Interviewer: The target is a transposase from Megasphaera, with this sequence: MCNLGEGIYERAMEKGMEKGIEKGIEKGVEQEKRNSERKEREAALEMLKDGLSFEQIARYMKLSVEAVADIARKNKLI

The starting binder is a nanobody, numbered sequentially along its chain: QVQLQESGGGLVQAGSSLRLACAATGSTSSIFSMGWYRQAPGKQRGMVAIIISSGSIEYADSVKGRFTISRDNAKNTVYLQMNSLKPEDTATYYCHAKERYVRGGGYDFDDYWGQGTQVTVSS

Designer: Every structure here is a computed model of the pair, and every binding outcome is a prediction drawn from those models, not a measurement.

Interviewer: What does p.Phe109His do in the binder's CDR3?

Designer: Phe109 rests against the target's Lys49 and Leu77. The mutant ranks worse than the template, meaning the best design so far, which is replaced only when a mutant outranks it. No reliable pose emerges, but histidine is smaller and more polar, so it probably covers leucine and the lysine's carbon chain less well.

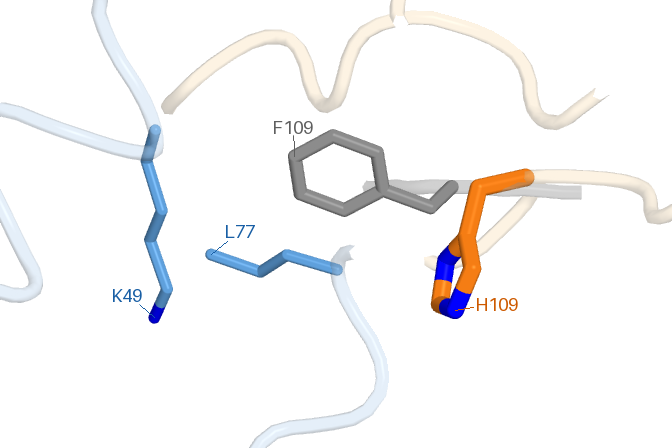
The p.Phe109His edit beside target Lys49 and Leu77, with the old side chain gray, the new one orange and target residues blue. Dashes in these pictures mark polar contacts in a single prediction; the text follows the consensus of the predictions, so the two can differ.

Interviewer: And p.Phe32Leu, in CDR1?

Designer: Phe32 lies against the target's Leu48, Lys49 and Leu77. Computed binding goes down, and the new contacts are uncertain. Leucine is still hydrophobic, so the ring's reach or flat shape may be what is missed.

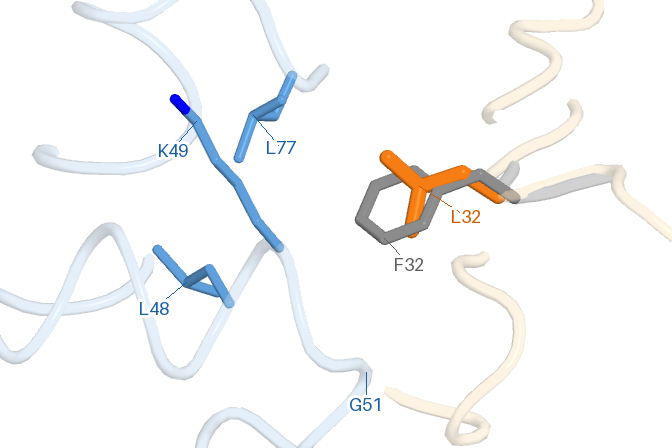
The p.Phe32Leu edit overlaid on the template's pose, near target Leu48, Lys49 and Leu77.

Interviewer: What about p.Ile52Phe, p.Glu58Arg and p.Tyr107Val together?

Designer: In CDR2, Ile52 touches target Phe54, while Glu58 forms a salt bridge with target Arg73 and touches Ile78. In CDR3, Tyr107 lies on target Lys49 and Asp50, hydrogen bonding to the latter. This mutant ranks worse and cannot be placed reliably. Arginine might repel Arg73, phenylalanine might crowd its neighbor and valine might fall short, but their effects cannot be separated.

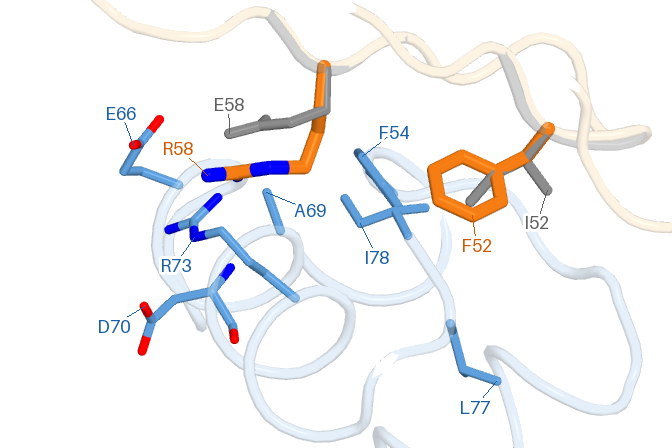
The p.Glu58Arg and p.Ile52Phe edits overlaid near target Phe54, Arg73 and Ile78.

Interviewer: How does the combination of p.Phe32Asp, p.Ser56Gln and p.Phe109Tyr fare?

Designer: Both phenylalanines touch target Lys49 and Leu77. Ser56, in CDR2, sits against target Phe54 and hydrogen bonds to its backbone and to Glu55. The combination is expected to reduce affinity. Without a trustworthy pose, I can only suggest that a charged aspartate on a largely nonpolar patch contributes.

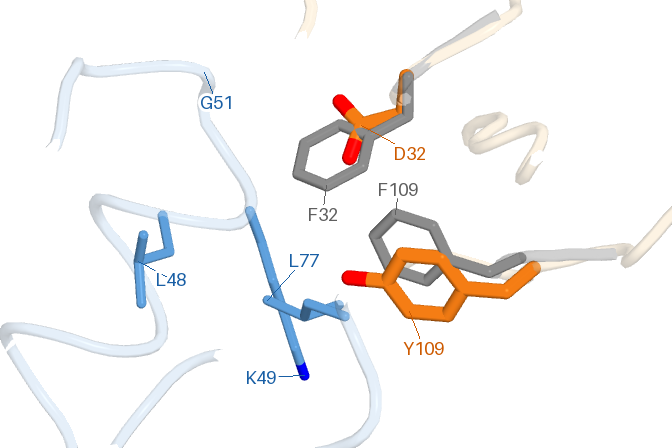
The p.Phe109Tyr and p.Phe32Asp edits overlaid near target Leu48, Lys49 and Leu77.

Interviewer: Suppose only the serine changes, with p.Ser56Ala.

Designer: That serine hydrogen bonds to target Phe54 and Glu55. With alanine, computed binding goes down. The geometry is unresolved, but the edit removes only a hydroxyl, which suggests that group's hydrogen bonding is useful.

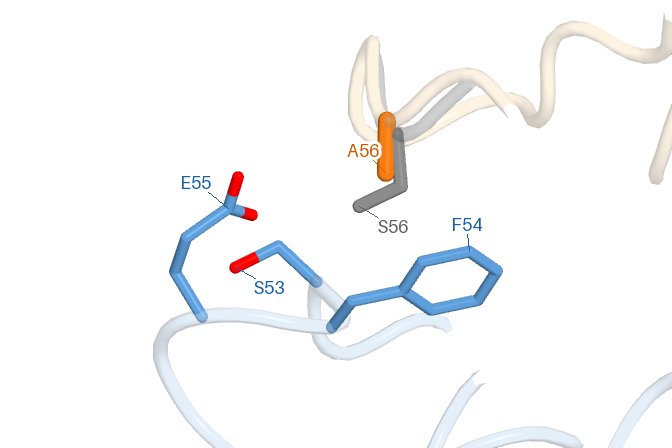
The p.Ser56Ala edit overlaid near target Ser53, Phe54 and Glu55.

Interviewer: What happens with p.Ile50Leu, p.Arg100Leu and p.Tyr107Phe?

Designer: Ile50, in CDR2, touches target Ile78. Arg100, in CDR3, hydrogen bonds to the target backbone at Lys49 and Asp50, and binder Tyr107 also bonds to Asp50. The mutant ranks worse, with no dependable structure. Both CDR3 edits remove hydrogen-bonding groups, a plausible cost, though neither is isolated here.

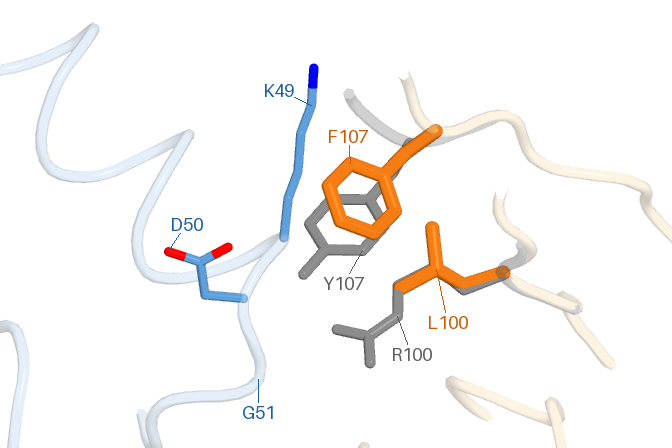
The p.Tyr107Phe and p.Arg100Leu edits overlaid near target Lys49, Asp50 and Gly51.

Interviewer: And p.Ser54Tyr, in CDR2?

Designer: The binder's Ser54 sits against the target's Ser53. Tyrosine is expected to reduce affinity. Its placement is uncertain, but a large ring may not fit so close to this target loop.

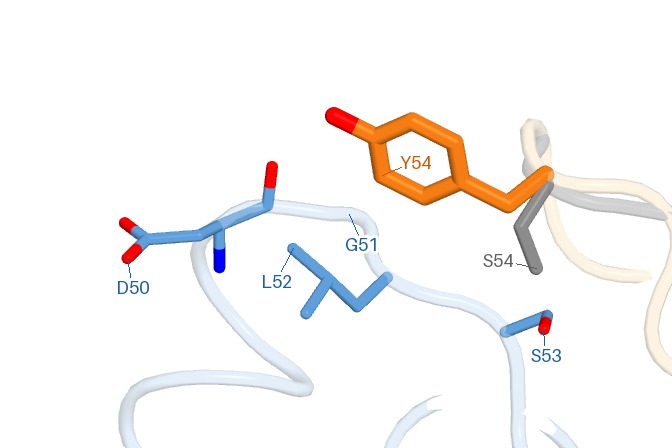
The p.Ser54Tyr edit overlaid near target Gly51, Leu52 and Ser53.

Interviewer: What does p.Ile52Leu do?

Designer: Ile52 leans on target Phe54. Computed binding goes up, and this mutant becomes the template. The binder's Leu52 keeps that contact and also reaches target Ile78. Leucine has the same volume but branches farther from the backbone, which probably lets it fit between these hydrophobic side chains.

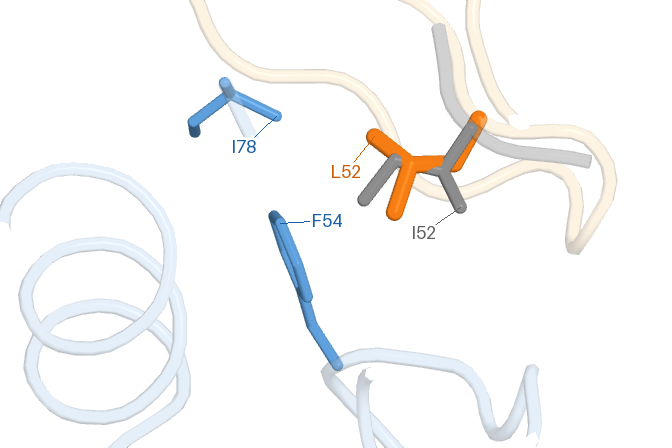
The p.Ile52Leu edit beside target Phe54 and Ile78.

Interviewer: On that template, how about p.Ser54Ile, p.Glu58Leu and p.Tyr107Phe?

Designer: Ser54 touches target Ser53, Glu58 pairs with target Arg73, and Tyr107 hydrogen bonds to target Asp50. The mutant ranks far worse and yields no credible pose. Every edit trades a polar group for a nonpolar one, perhaps leaving target polar groups without partners, but no single edit can be blamed.

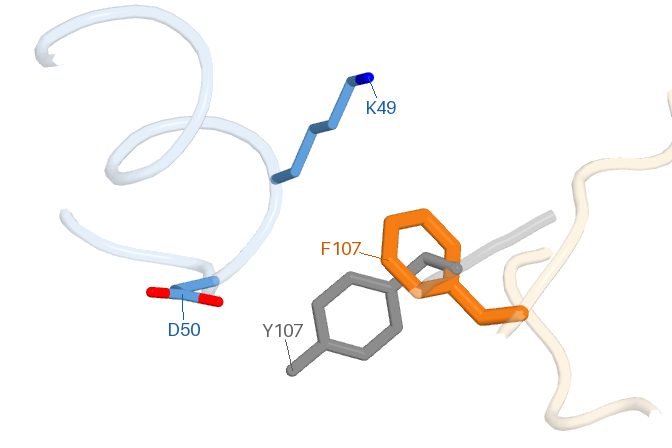
The p.Tyr107Phe edit overlaid near target Lys49 and Asp50.

Interviewer: What about p.Phe32Tyr alone?

Designer: Phe32 covers target Leu48, Lys49 and Leu77. Computed binding goes down sharply, and the contacts cannot be read with confidence. An added hydroxyl needs room and a hydrogen-bonding partner, and in this template it may lack one or both.

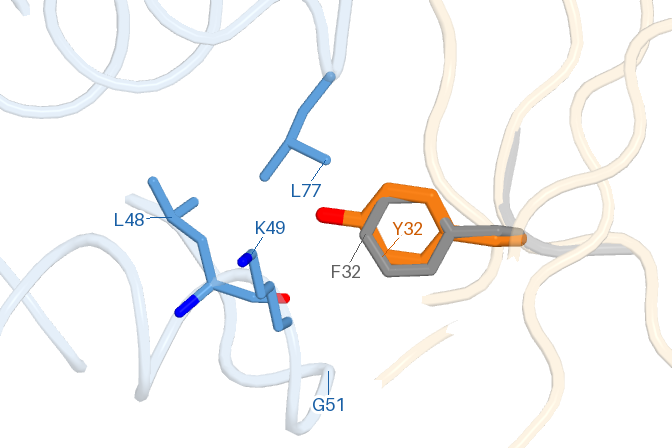
The p.Phe32Tyr edit overlaid near target Leu48, Lys49 and Leu77.

Interviewer: How do p.Ser33Ala, p.Ser54Asn and p.Glu58Ala fare together?

Designer: Ser33, in CDR1, only grazes target Leu77. Ser54 touches target Ser53, and Glu58 meets target Arg73 and Ile78. The set is expected to enhance affinity, and all three edits enter the template.

Asn54 keeps the Ser53 contact and hydrogen bonds to the target backbone at Gly51 and Leu52. Ala58 touches target Phe54, while Ala33 makes no lasting contact. The binder's framework Tyr37 gains a hydrogen bond to the backbone of target Ile78, although binder Phe32 loses its packing against Lys49 and binder Leu52 loses Ile78. The asparagine amide plausibly suits the loop's exposed backbone, and the salt bridge appears dispensable, but this mutant cannot apportion credit.

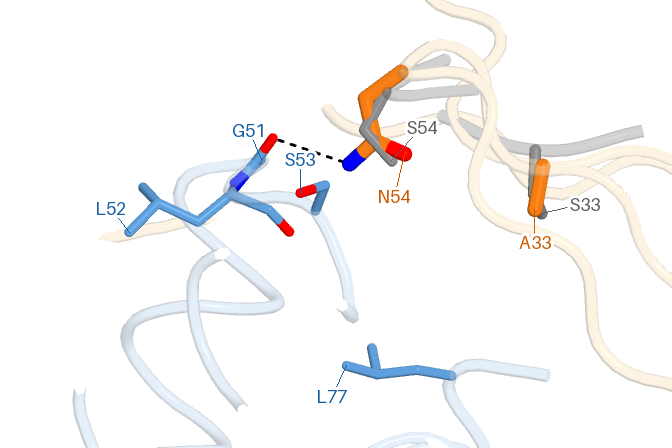
The p.Ser54Asn and p.Ser33Ala edits beside target Gly51, Leu52, Ser53 and Leu77.

Interviewer: What happens with p.Thr28Val, p.Asn54Ser and p.Ala58Asn?

Designer: Thr28, in CDR1, has no consistent contact, Asn54 bonds to the target loop's backbone, and Ala58 touches target Phe54. This mutant ranks far worse, and its pose is uncertain. Serine may be too short to replace the amide, and position 58 may dislike a larger polar residue.

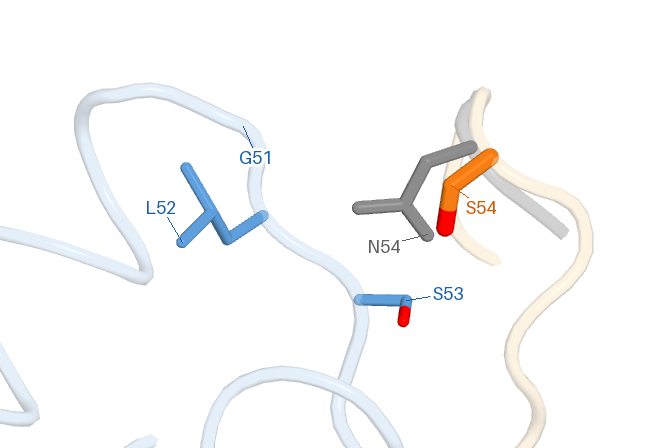
The p.Asn54Ser edit overlaid near target Gly51, Leu52 and Ser53.

Interviewer: And p.Ala58Glu, which restores the starting residue?

Designer: Ala58 sits against target Phe54. Computed binding goes down steeply, with no reliable structure to show whether the salt bridge returns. This isolates position 58: the template's predictions favor alanine over glutamate. I infer that bulk or charge beside the target's ring costs more than pairing with Arg73 could repay.

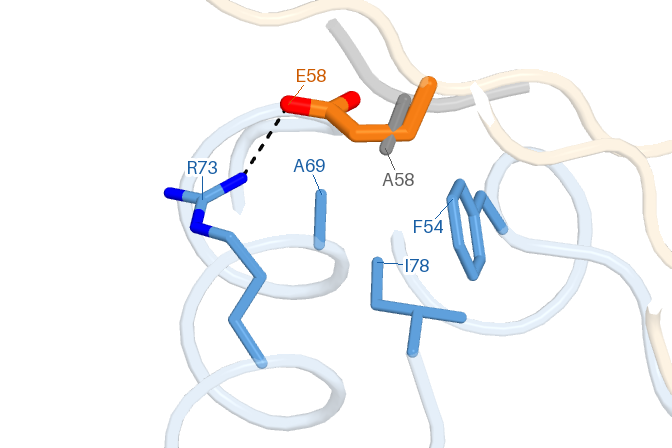
The p.Ala58Glu edit beside target Phe54, Ala69, Arg73 and Ile78.

Interviewer: What does p.Asn54Val do?

Designer: Asn54 touches target Ser53 and bonds to the backbone of target Gly51 and Leu52. Valine is expected to reduce affinity greatly. Its contacts are unresolved, but its side chain cannot hydrogen bond, which supports the idea that the amide matters.

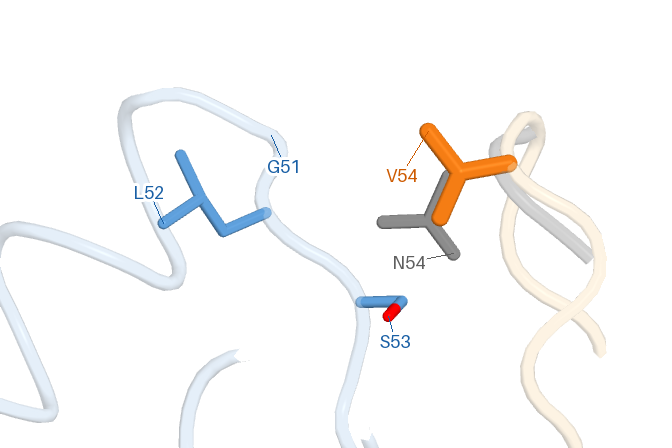
The p.Asn54Val edit overlaid near target Gly51, Leu52 and Ser53.

Interviewer: How about p.Ser30Asn, p.Phe32Tyr and p.Ile50Val?

Designer: Ser30, in CDR1, has no stable contact. Phe32 now only brushes target Leu48, Lys49 and Leu77, and Ile50 touches target Ile78. The mutant ranks better and becomes the template.

Tyr32 hydrogen bonds to the backbone of target Leu48 and rests on Leu77. Val50 still touches target Ile78, now joined by the binder's framework Met47, while Asn30 finds no steady partner. Tyrosine alone ranks far worse in the earlier template, so context matters. Perhaps the smaller valine, or the edits inherited since, let the binder settle where the hydroxyl finds a partner.

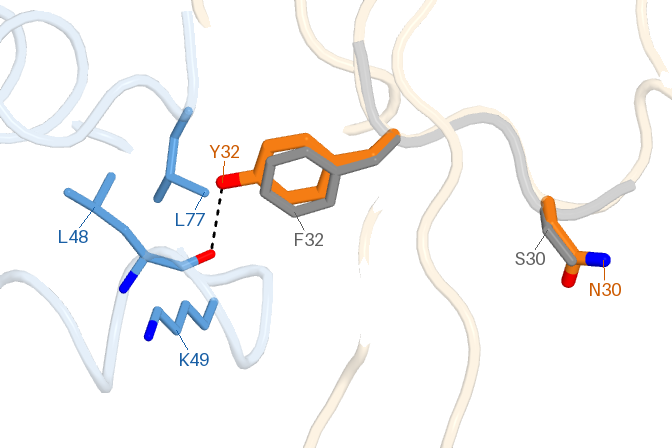
The p.Phe32Tyr and p.Ser30Asn edits with target Leu48, Lys49 and Leu77.

Interviewer: And p.Phe109Arg?

Designer: Phe109 lies against target Lys49 and Leu77. Computed binding goes down by a wide margin. Arg109 merely skims target Lys76 and Leu77. Binder Tyr32 loses its bond to target Leu48, and binder Tyr37 loses both its bond and its packing with target Ile78.

Other contacts appear without compensating: binder Ala33 meets target Ile78, Val50 meets target Phe54, and Ser56 bonds to target Glu55. Replacing a nonpolar ring with a positive charge near lysines probably shifts the whole interface.

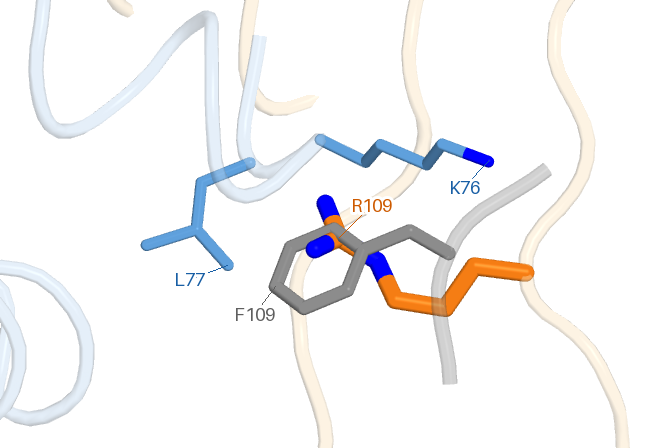
The p.Phe109Arg edit near target Lys76 and Leu77, with the template overlaid on the mutant's pose.

Interviewer: What about p.Tyr32Val, p.Val50Tyr and p.Tyr107Arg?

Designer: Tyr32 engages target Leu48 and Leu77, Val50 touches target Ile78, and Tyr107 lies on target Lys49 and Asp50. The mutant ranks far worse, with no convincing pose. Lost aromatic contacts and crowding at position 50 are both possible causes.

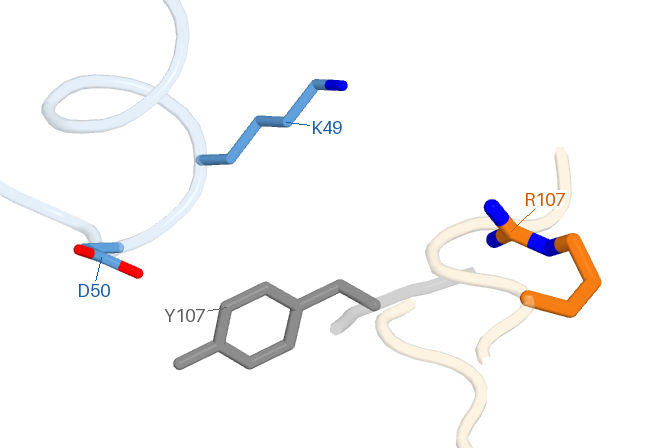
The p.Tyr107Arg edit overlaid near target Lys49 and Asp50.

Interviewer: Which design is best overall?

Designer: The template carrying p.Ser30Asn, p.Phe32Tyr, p.Ser33Ala, p.Ile50Val, p.Ile52Leu, p.Ser54Asn and p.Glu58Ala. It ranks far better than the start, and its interface is predicted with moderate confidence.

Its sequence is: QVQLQESGGGLVQAGSSLRLACAATGSTSNIYAMGWYRQAPGKQRGMVAVILSNGSIAYADSVKGRFTISRDNAKNTVYLQMNSLKPEDTATYYCHAKERYVRGGGYDFDDYWGQGTQVTVSS

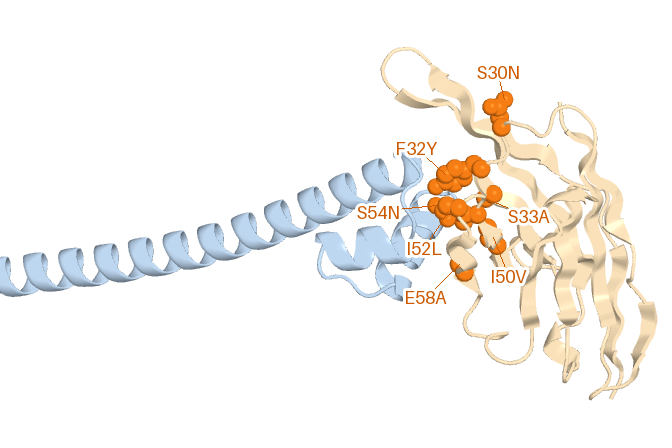
The whole final complex, with the target pale blue, the binder pale orange and side chains that differ from the start as orange spheres.

Interviewer: So what does this target want from a binder?

Designer: The predictions favor modestly sized nonpolar residues around target Phe54 and Ile78: leucine at binder position 52, alanine at 58 and valine at 50, though the valine is never tested alone. The binder's framework helps, with Tyr37 and Met47 against Ile78 and Met47 also against target Arg73. Over target Leu48, Lys49, Asp50 and Leu77, they favor aromatic rings at binder positions 32, 107 and 109, with the evidence for 107 coming only from combined edits.

They also favor hydrogen bonds to the target's backbone. Binder Asn54 reaches target Gly51 and Leu52, Ser56 reaches target Phe54, Lys98 reaches target Lys76, and Arg100 reaches target Lys49 and Asp50. Binder Tyr32 and Tyr37 do likewise at target Leu48 and Ile78.

On the binder, the predictions argue against histidine or arginine at 109, leucine at 32, tyrosine or valine at 54, alanine at 56, and restoring glutamate at 58. Tyrosine at 32 is favored only in the company of other edits, so it needs judging afresh in each template.